# A nanobody against a Caballeronia host-attachment protein

The target was the protein required for attachment to host cells from Caballeronia, possibly a single domain of it: MTAITWVLAADSSRARIFETRGLTLDLQQVEDIRNPAVRAADSTDKDRESFARSVAAFLEESRLRHRFDRLRLAVESSFLDVLDEHLSSETRKLVYEKRSNDASSIDTQDARHARR

The starting binder was a nanobody (VHH): DVQLVESGGGLVQPGGSLRLSCAYSGSISSDRPVDWYRQAPGKERELVAGIGNPEYSTADSTNYADSVKGRFTISRDSAKNTVYLQMNSLKPEDTAVYYCNANDIGVESVSNYWGQGTQVTVSS

In silico complex, binder last:
């Protein structure tokens, strides 16, 4: 049984999880979590922290269910530190790559509103 | 445009050694994670080893399949844009095509890259 790898791609608005076992040439999306506060245009530091807790809780629940063996974090820099504070110690042990991925921000599609 | 090219495969006797190379080029950063997979005839492709770049560590983070721990070593030479898989104490069950894999994953974009593979045959 080959190891299951999860890759978390996230920013303060959205967290997508991709899985590979190497069985296909493409990564498979297994989860897409959106921060509900982003829609209200009243996003705060508390909303960012709440979203980070939700993502971390999902990862811990998934770890306990043996859904992945290795984890990579590709997380926008302003969200990465907040998320890392909420990861369990057992989840952190499975992380072998942690990088800032600012070029992948989902808010790029809403660039007209980013000037606010 | 990322390209991955594996090399270093060949025929070797049991107990022998080989070093595989995965050279990468294009827009992917030399500090991106790289995984080695292998696929034996009639088998599923399986993870062999991975190397990641811990941004706040002085050393690469490595991991291995249980079947190769202690025999295989993954390493990186960022100046040459190359990841290596040193395979020692080779066994017939290590016979497979070996592939390297890298990806560039973000919230809005996912790119996944595989090399063409290099054959390793362990036979007396």
């Amino acid at each position: 049984m080959t190891a299951i790898t999860w890759v978390l791609a996230a920013d303060s608005s959205r967290a997508r999880i991709f899985e590979t076992r190497g069985l296909t040439l493409d990564l498979q999306q297994v989860e897409d979590i959106r921060n509900p506060a982003v829609r209200a245009a009243d996003s705060t530091d508390k909303d960012r922290e709440s979203f980070a807790r939700s993502v971390a809780a999902f990862l811990e629940e998934s770890r306990l269910r043996h859904r992945f063996d290795r984890l990579r974090l590709a997380v926008e820099s302003s969200f990465l530190d907040v998320l890392d504070e909420h990861l369990s110690s057992e989840t952190r042990k499975l992380v072998y790559e942690k990088r800032s991925n600012d070029a992948s921000s989902i808010d790029t599609q809403d660039a007209r509103h980013a000037r606010r | 445009d990322v390209q991955l090219v594996e090399s270093g495969g060949g025929l070797v006797q049991p107990g022998g050694s080989l070093r595989l190379s995965c050279a990468y080029s294009g827009s992917i950063s030399s500090d991106r994670p790289v995984d080695w997979y292998r696929q034996a005839p009639g088998k599923e492709r399986e993870l062999v080893a991975g190397i990641g770049n811990p941004e706040y560590s002085t050393a690469d983070s490595t991991n291995y399949a249980d079947s190769v721990k202690g025999r295989f070593t993954i390493s990186r030479d960022s100046a040459k844009n190359t990841v290596y898989l040193q395979m020692n104490s080779l066994k017939p069950e290590d016979t497979a095509v070996y592939y390297c894999n890298a990806n560039d994953i973000g919230v809005e974009s996912v790119s996944n890259y595989w090399g063409q593979g290099t054959q390793v045959t362990v036979s007396s």

The site comprised target strands bearing V7, F18, R70, R72 and E97, together with nearby loops, notably residues 21 to 27. The binder met it with framework residues and all three complementarity-determining regions (CDRs). Numbering runs sequentially along each chain and follows no antibody scheme.

All structures here were modelled, and every verdict on binding is a prediction from the modelled interface, with nothing measured. At each step, a script made replacements in the parent sequence, the best design up to that point.

## CDR1 and CDR2 beside the target strands

Step 1 altered the binder by P33G and Y56D, and its predicted grip on the target tightened. P33, in CDR1, had rested against target R72 and E97, whereas glycine made a backbone hydrogen bond to E97. Unlike proline, glycine has a backbone NH and considerable freedom, which may have helped. In CDR2, D56 only grazed target K98, where the tyrosine had packed. Binder I105 gained a backbone hydrogen bond to target R99, while binder N53 lost one to target E97. Neither replacement could be credited alone, and both entered the parent sequence.

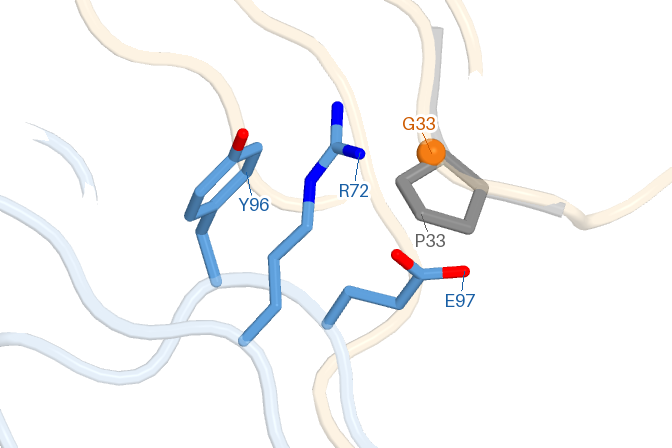
P33G near target R72, Y96 and E97, with the old side chain gray, the new one orange and target residues blue. Here and below, any dashes link polar atoms that lie close in one sampled model; the description keeps to bonds found in a majority of the models.

Step 2 introduced D35S and P54R, which, according to the model, probably lowered affinity greatly. No reliable pose emerged. In the parent sequence, D35 of CDR1 formed salt bridges with target R70 and R72 and a hydrogen bond to target Y96, on which P54 of CDR2 also packed. Serine lacks the charge for those bridges, and arginine lacks proline's rigid ring, so either loss could have mattered.

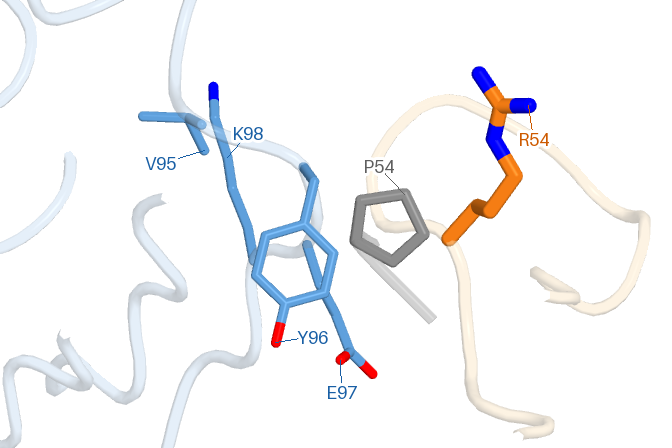
P54R beside target V95, Y96, E97 and K98.

With D35W and N53M in place at step 3, predicted binding fell steeply, and the model could not place the binder with confidence. N53, in CDR2, had paired its backbone with those of target Y96 and K98, which methionine could in principle also do. The likelier culprit was tryptophan, a bulky neutral group where an acid had met the target's arginines.

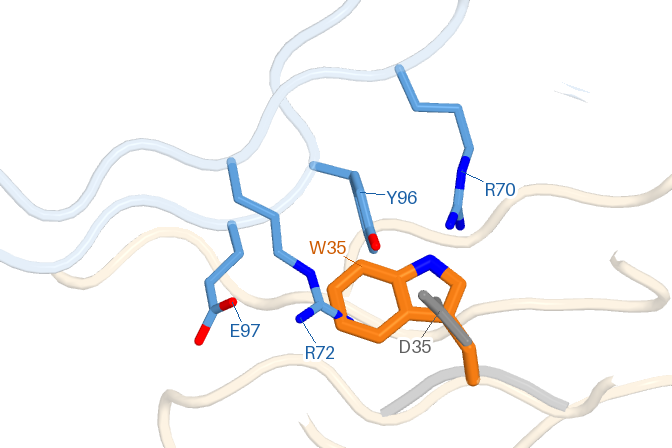
D35W laid onto the parent pose, with target R70, R72, Y96 and E97.

## CDR3 and the sheet-facing residues

At step 4, V107T and N112T, both in CDR3, retained about the same predicted affinity as the parent sequence. T107 kept the backbone hydrogen bond to target R16 but lost valine's packing on A10, D11 and R14. T112 lay against target D26, whereas asparagine had bonded to the backbone of L25 and packed on L27. The pose shifted, giving binder D31 a salt bridge to target R72 while binder G33 and N103 lost hydrogen bonds. Gains and losses apparently cancelled, and the pair was not kept.

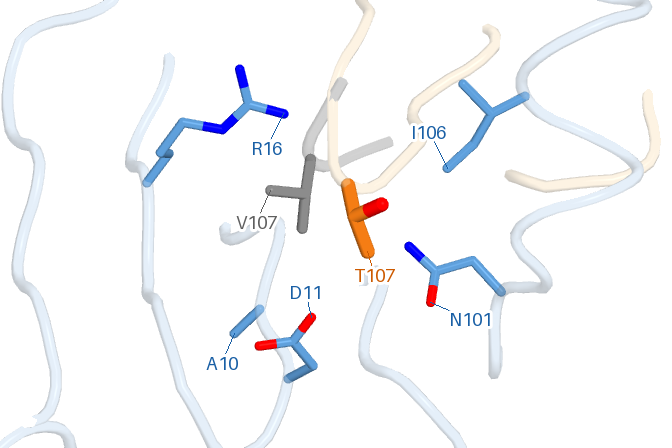
V107T with target A10, D11, R16, N101 and I106, the old binder laid onto the new pose.

For step 5, the model indicated that G52R and E108D greatly weakened the interface. It found no dependable pose. G52, in CDR2, had only brushed target Y96 and E97, and E108, in CDR3, had only brushed target R16. Shortening a peripheral acid seemed the milder change, so a lack of room for arginine at 52 was the more plausible cause.

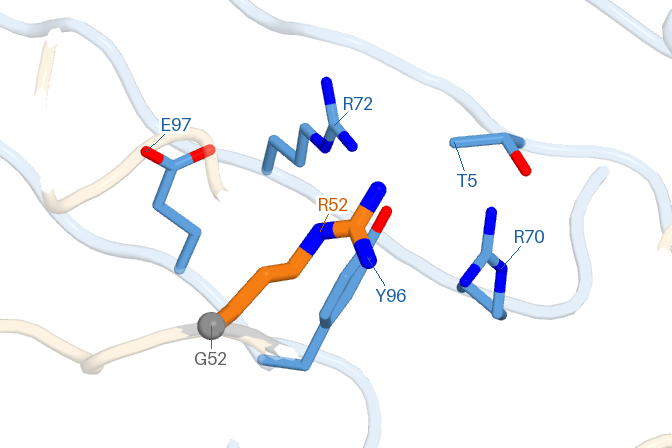
G52R laid onto the parent pose, with target T5, R70, R72, Y96 and E97.

Step 6 changed the binder by G50A and G106V, and its modelled hold loosened severely, leaving the pose uncertain. G50, in CDR2, had lain lightly against target R70 and Y96, and G106, in CDR3, against target A9 and R16. Such faint contacts did not explain the result, although glycine can permit close approaches and backbone turns that other residues cannot.

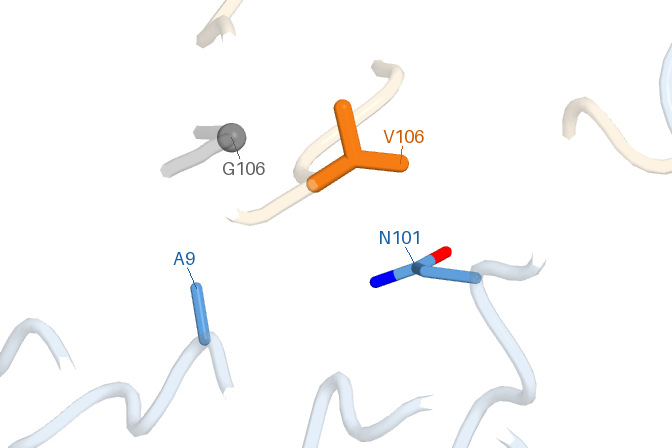
G106V beside target A9 and N101.

Step 7 combined D35E with G52Y, and the model pointed to much lower affinity. Glutamate preserved the charge, yet it scarcely reached target R70 and made neither the salt bridges nor the bond to Y96. Y52 packed on target Y96 and E97, but the binder shifted, and its framework residues E44, R45 and L47 lost their packing. Either the longer acid or the new ring could have displaced it.

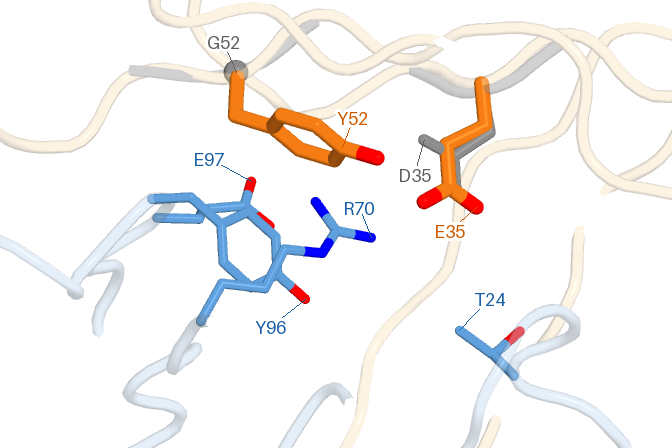
D35E and G52Y with target T24, R70, Y96 and E97, the old binder laid onto the new pose.

## CDR1 and the neighbouring loops

With I28L in CDR1 and N101R in CDR3 at step 8, expected binding dropped sharply. No trustworthy complex was obtained. Neither binder residue had been in steady contact with the target, so the contacts offered no explanation. A disturbance of the binder's own loops was one possibility.

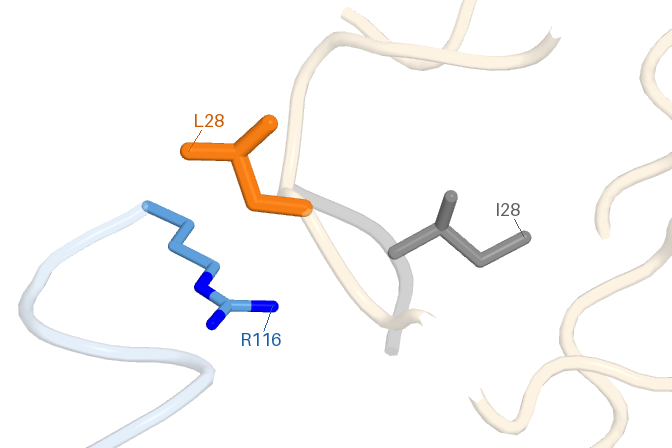
I28L laid onto the parent pose, with target R116.

At step 9, S29K and D35S left predicted affinity far below that of the parent sequence, with no settled pose. S29, in CDR1, had made no lasting target contact. Serine at 35 had now fared badly alongside different partner replacements, strengthening the inference that target R70 and R72 needed an acid opposite them.

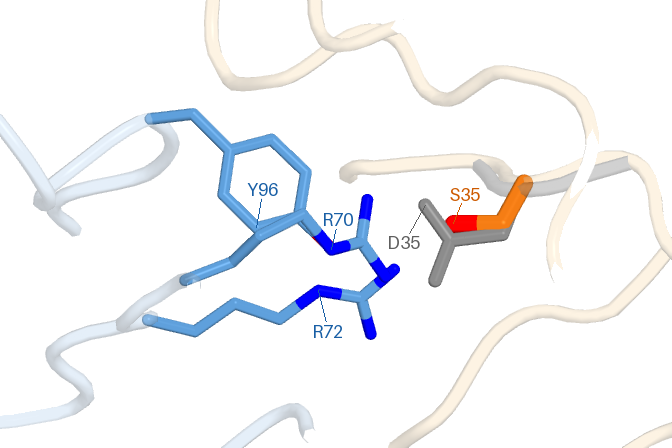
D35S laid onto the parent pose, with target R70, R72 and Y96.

In step 10, the model judged that D31K and G52D badly weakened the interface. The binder's placement became unreliable. D31, in CDR1, had only skimmed target E97, so its charge reversal was hard to interpret. Position 52 had now done poorly with basic, aromatic and acidic side chains, which suggested a limit on size more than on charge.

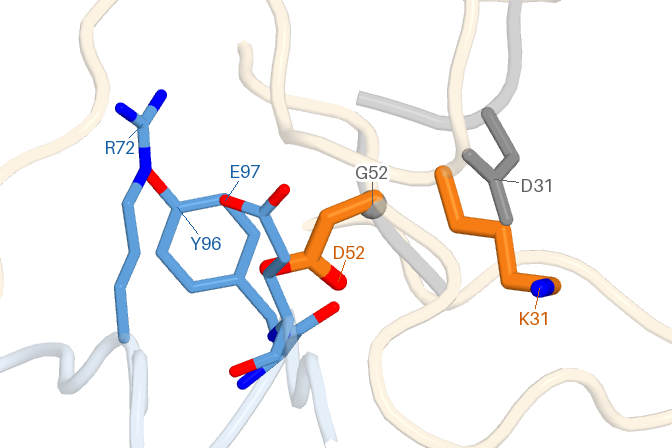
G52D and D31K laid onto the parent pose, with target R72, Y96 and E97.

Step 11 gave the binder I51M and V107W, and its predicted grip slackened greatly. No convincing pose remained. I51, in CDR2, had made only glancing contact with target Y96, while V107 had nestled against target A10, D11 and R14. Threonine had been tolerated at 107, so tryptophan may have been too large, though methionine could also have unsettled CDR2.

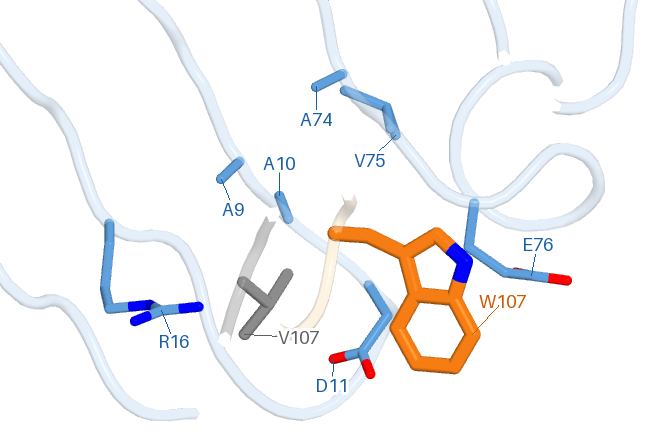
V107W among target A9, A10, D11, R16, A74, V75 and E76.

Step 12 made V34Y and N112F, which the model suggested lowered affinity. The binder took a different pose. Position 34, in CDR1, traded a faint contact with target R72 for one with R99. F112 packed on target L25 and L27, a reasonable match for an aromatic ring, but could not reproduce asparagine's hydrogen bond to the L25 backbone. That bond had also vanished in step 4 without a net predicted cost, so its loss was not a sufficient explanation.

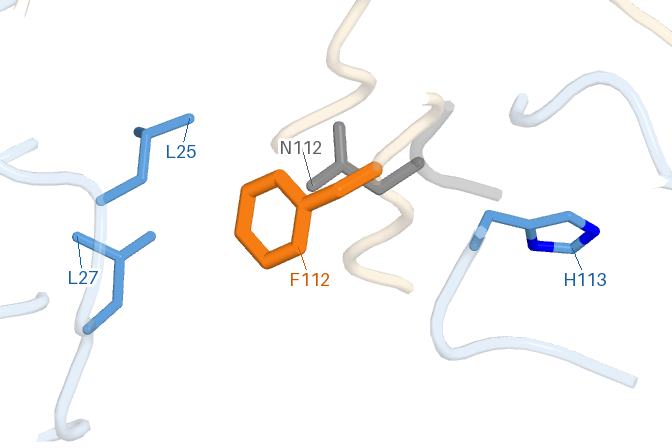
N112F with target L25, L27 and H113, the old binder laid onto the new pose.

With R32F and D35L in CDR1 at step 13, computed binding fell a long way, and no pose could be trusted. R32 had formed a salt bridge with target E97 and packed on R99, despite their like charges. Leucine resembles aspartate in shape but cannot pair with arginine's charge. Both replacements therefore removed ionic partners, and their effects could not be separated.

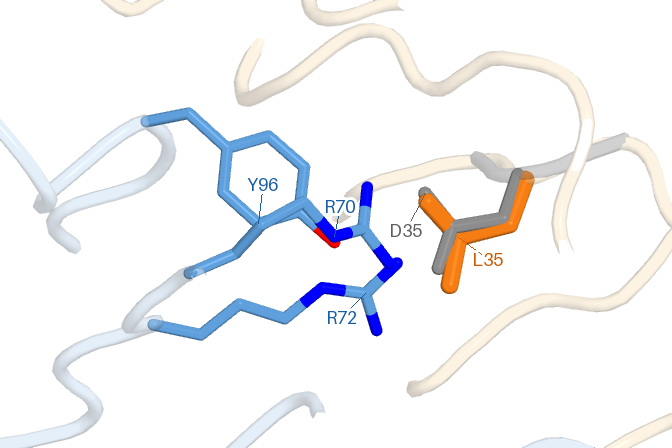
D35L laid onto the parent pose, with target R70, R72 and Y96.

## The CDR2 edge and the CDR3 tip

At step 14, N53R and V107S improved predicted affinity over the parent sequence. R53 preserved the backbone pairing with target Y96 and K98. S107 gave up valine's packing and its backbone bond to target R16, and only lightly touched target R16, N101 and D107. Binder I105 lost its bond to target R99, and binder E55 came near the like charge of target D84. These contacts did not account for the gain, and neither replacement was tested alone. Both were carried forward.

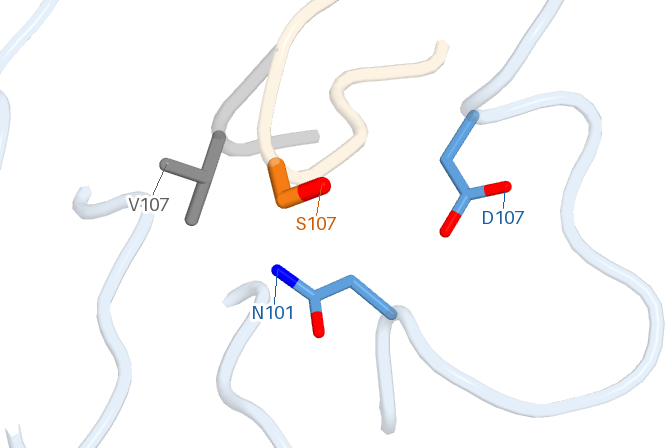
V107S with target N101 and D107, the old binder laid onto the new pose.

For step 15, the model showed G33S and G106L weakening the interface markedly. S33 hydrogen-bonded to target R72 and E97, while L106, like the glycine before it, hardly met target N101. The pose moved, however. Binder R53 lost its backbone pairing with target Y96 and K98, and binder Y37 left target G22, although binder E55 gained a backbone bond to target K98. The new local bonds may have come at the expense of the overall fit.

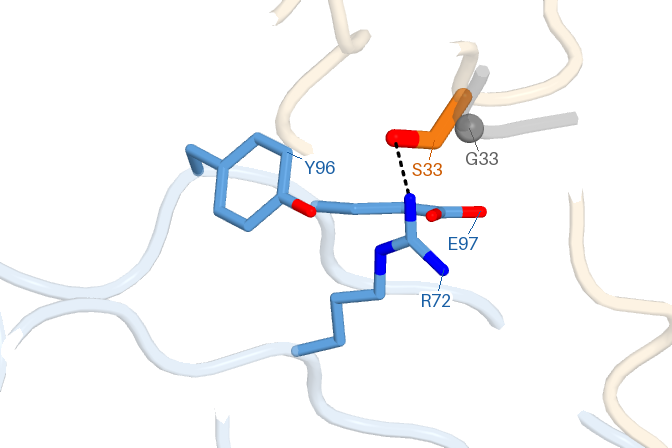
G33S beside target R72, Y96 and E97.

Step 16 altered CDR2 by G52D and P54D, and the predicted hold became far weaker, with no credible pose. The replacements added a side chain where glycine had skirted target Y96 and E97, and removed the proline that rested on Y96. Both also brought negative charge near target E97, so crowding, lost rigidity and repulsion could each have contributed.

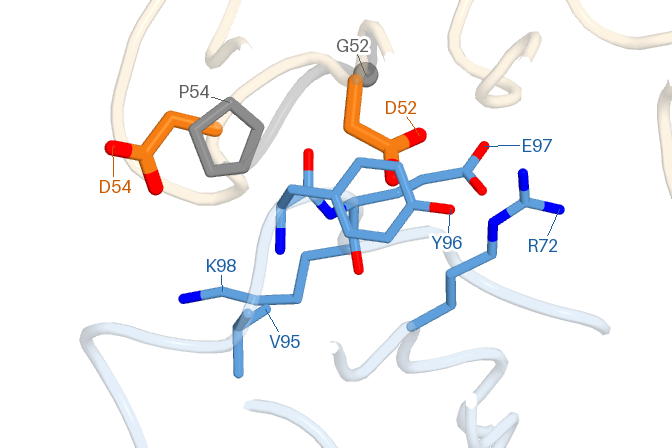
G52D and P54D laid onto the parent pose, with target R72, V95, Y96, E97 and K98.

## The interface as a whole

The best design came from step 14 and carried P33G, N53R, Y56D and V107S. It had a confidently modelled interface and was predicted to bind better than the starting nanobody.

Its sequence was: DVQLVESGGGLVQPGGSLRLSCAYSGSISSDRGVDWYRQAPGKERELVAGIGRPEDSTADSTNYADSVKGRFTISRDSAKNTVYLQMNSLKPEDTAVYYCNANDIGSESVSNYWGQGTQVTVSS

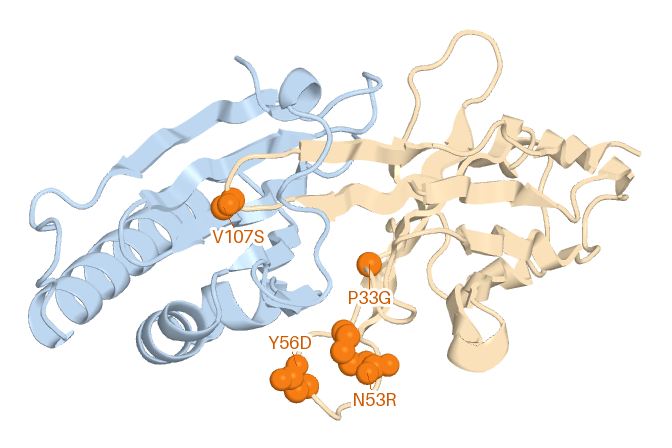
The final complex, with the target pale blue, the binder pale orange and side chains that differ from the start shown as orange spheres.

The predictions favored aspartate at binder position 35, facing target R70, R72 and Y96. Every variant that replaced it did far worse, even with glutamate, although each also carried a second replacement. Nearby, they favored glycine at 33 and 52, proline at 54 against target Y96, and a backbone at 53 able to pair with target Y96 and K98.

In CDR3, the predictions favored glycine at 106 and a small residue at 107, with serine in the best design. The nonpolar binder residues I105 and V110 covered target F18 and L27, while binder N112 and W114 bonded to the backbone of target L25. Framework residues Y37, E44 and R45 lay against target G22 and L23. Apart from N112, these supporting residues were never varied, so their role was inferred from contacts alone.

On these predictions, a binder should keep its short acid opposite the target's arginines and preserve the CDR2 backbone pairing. It should avoid side chains at 52 and 106, the loss of proline at 54, and bulk at 107.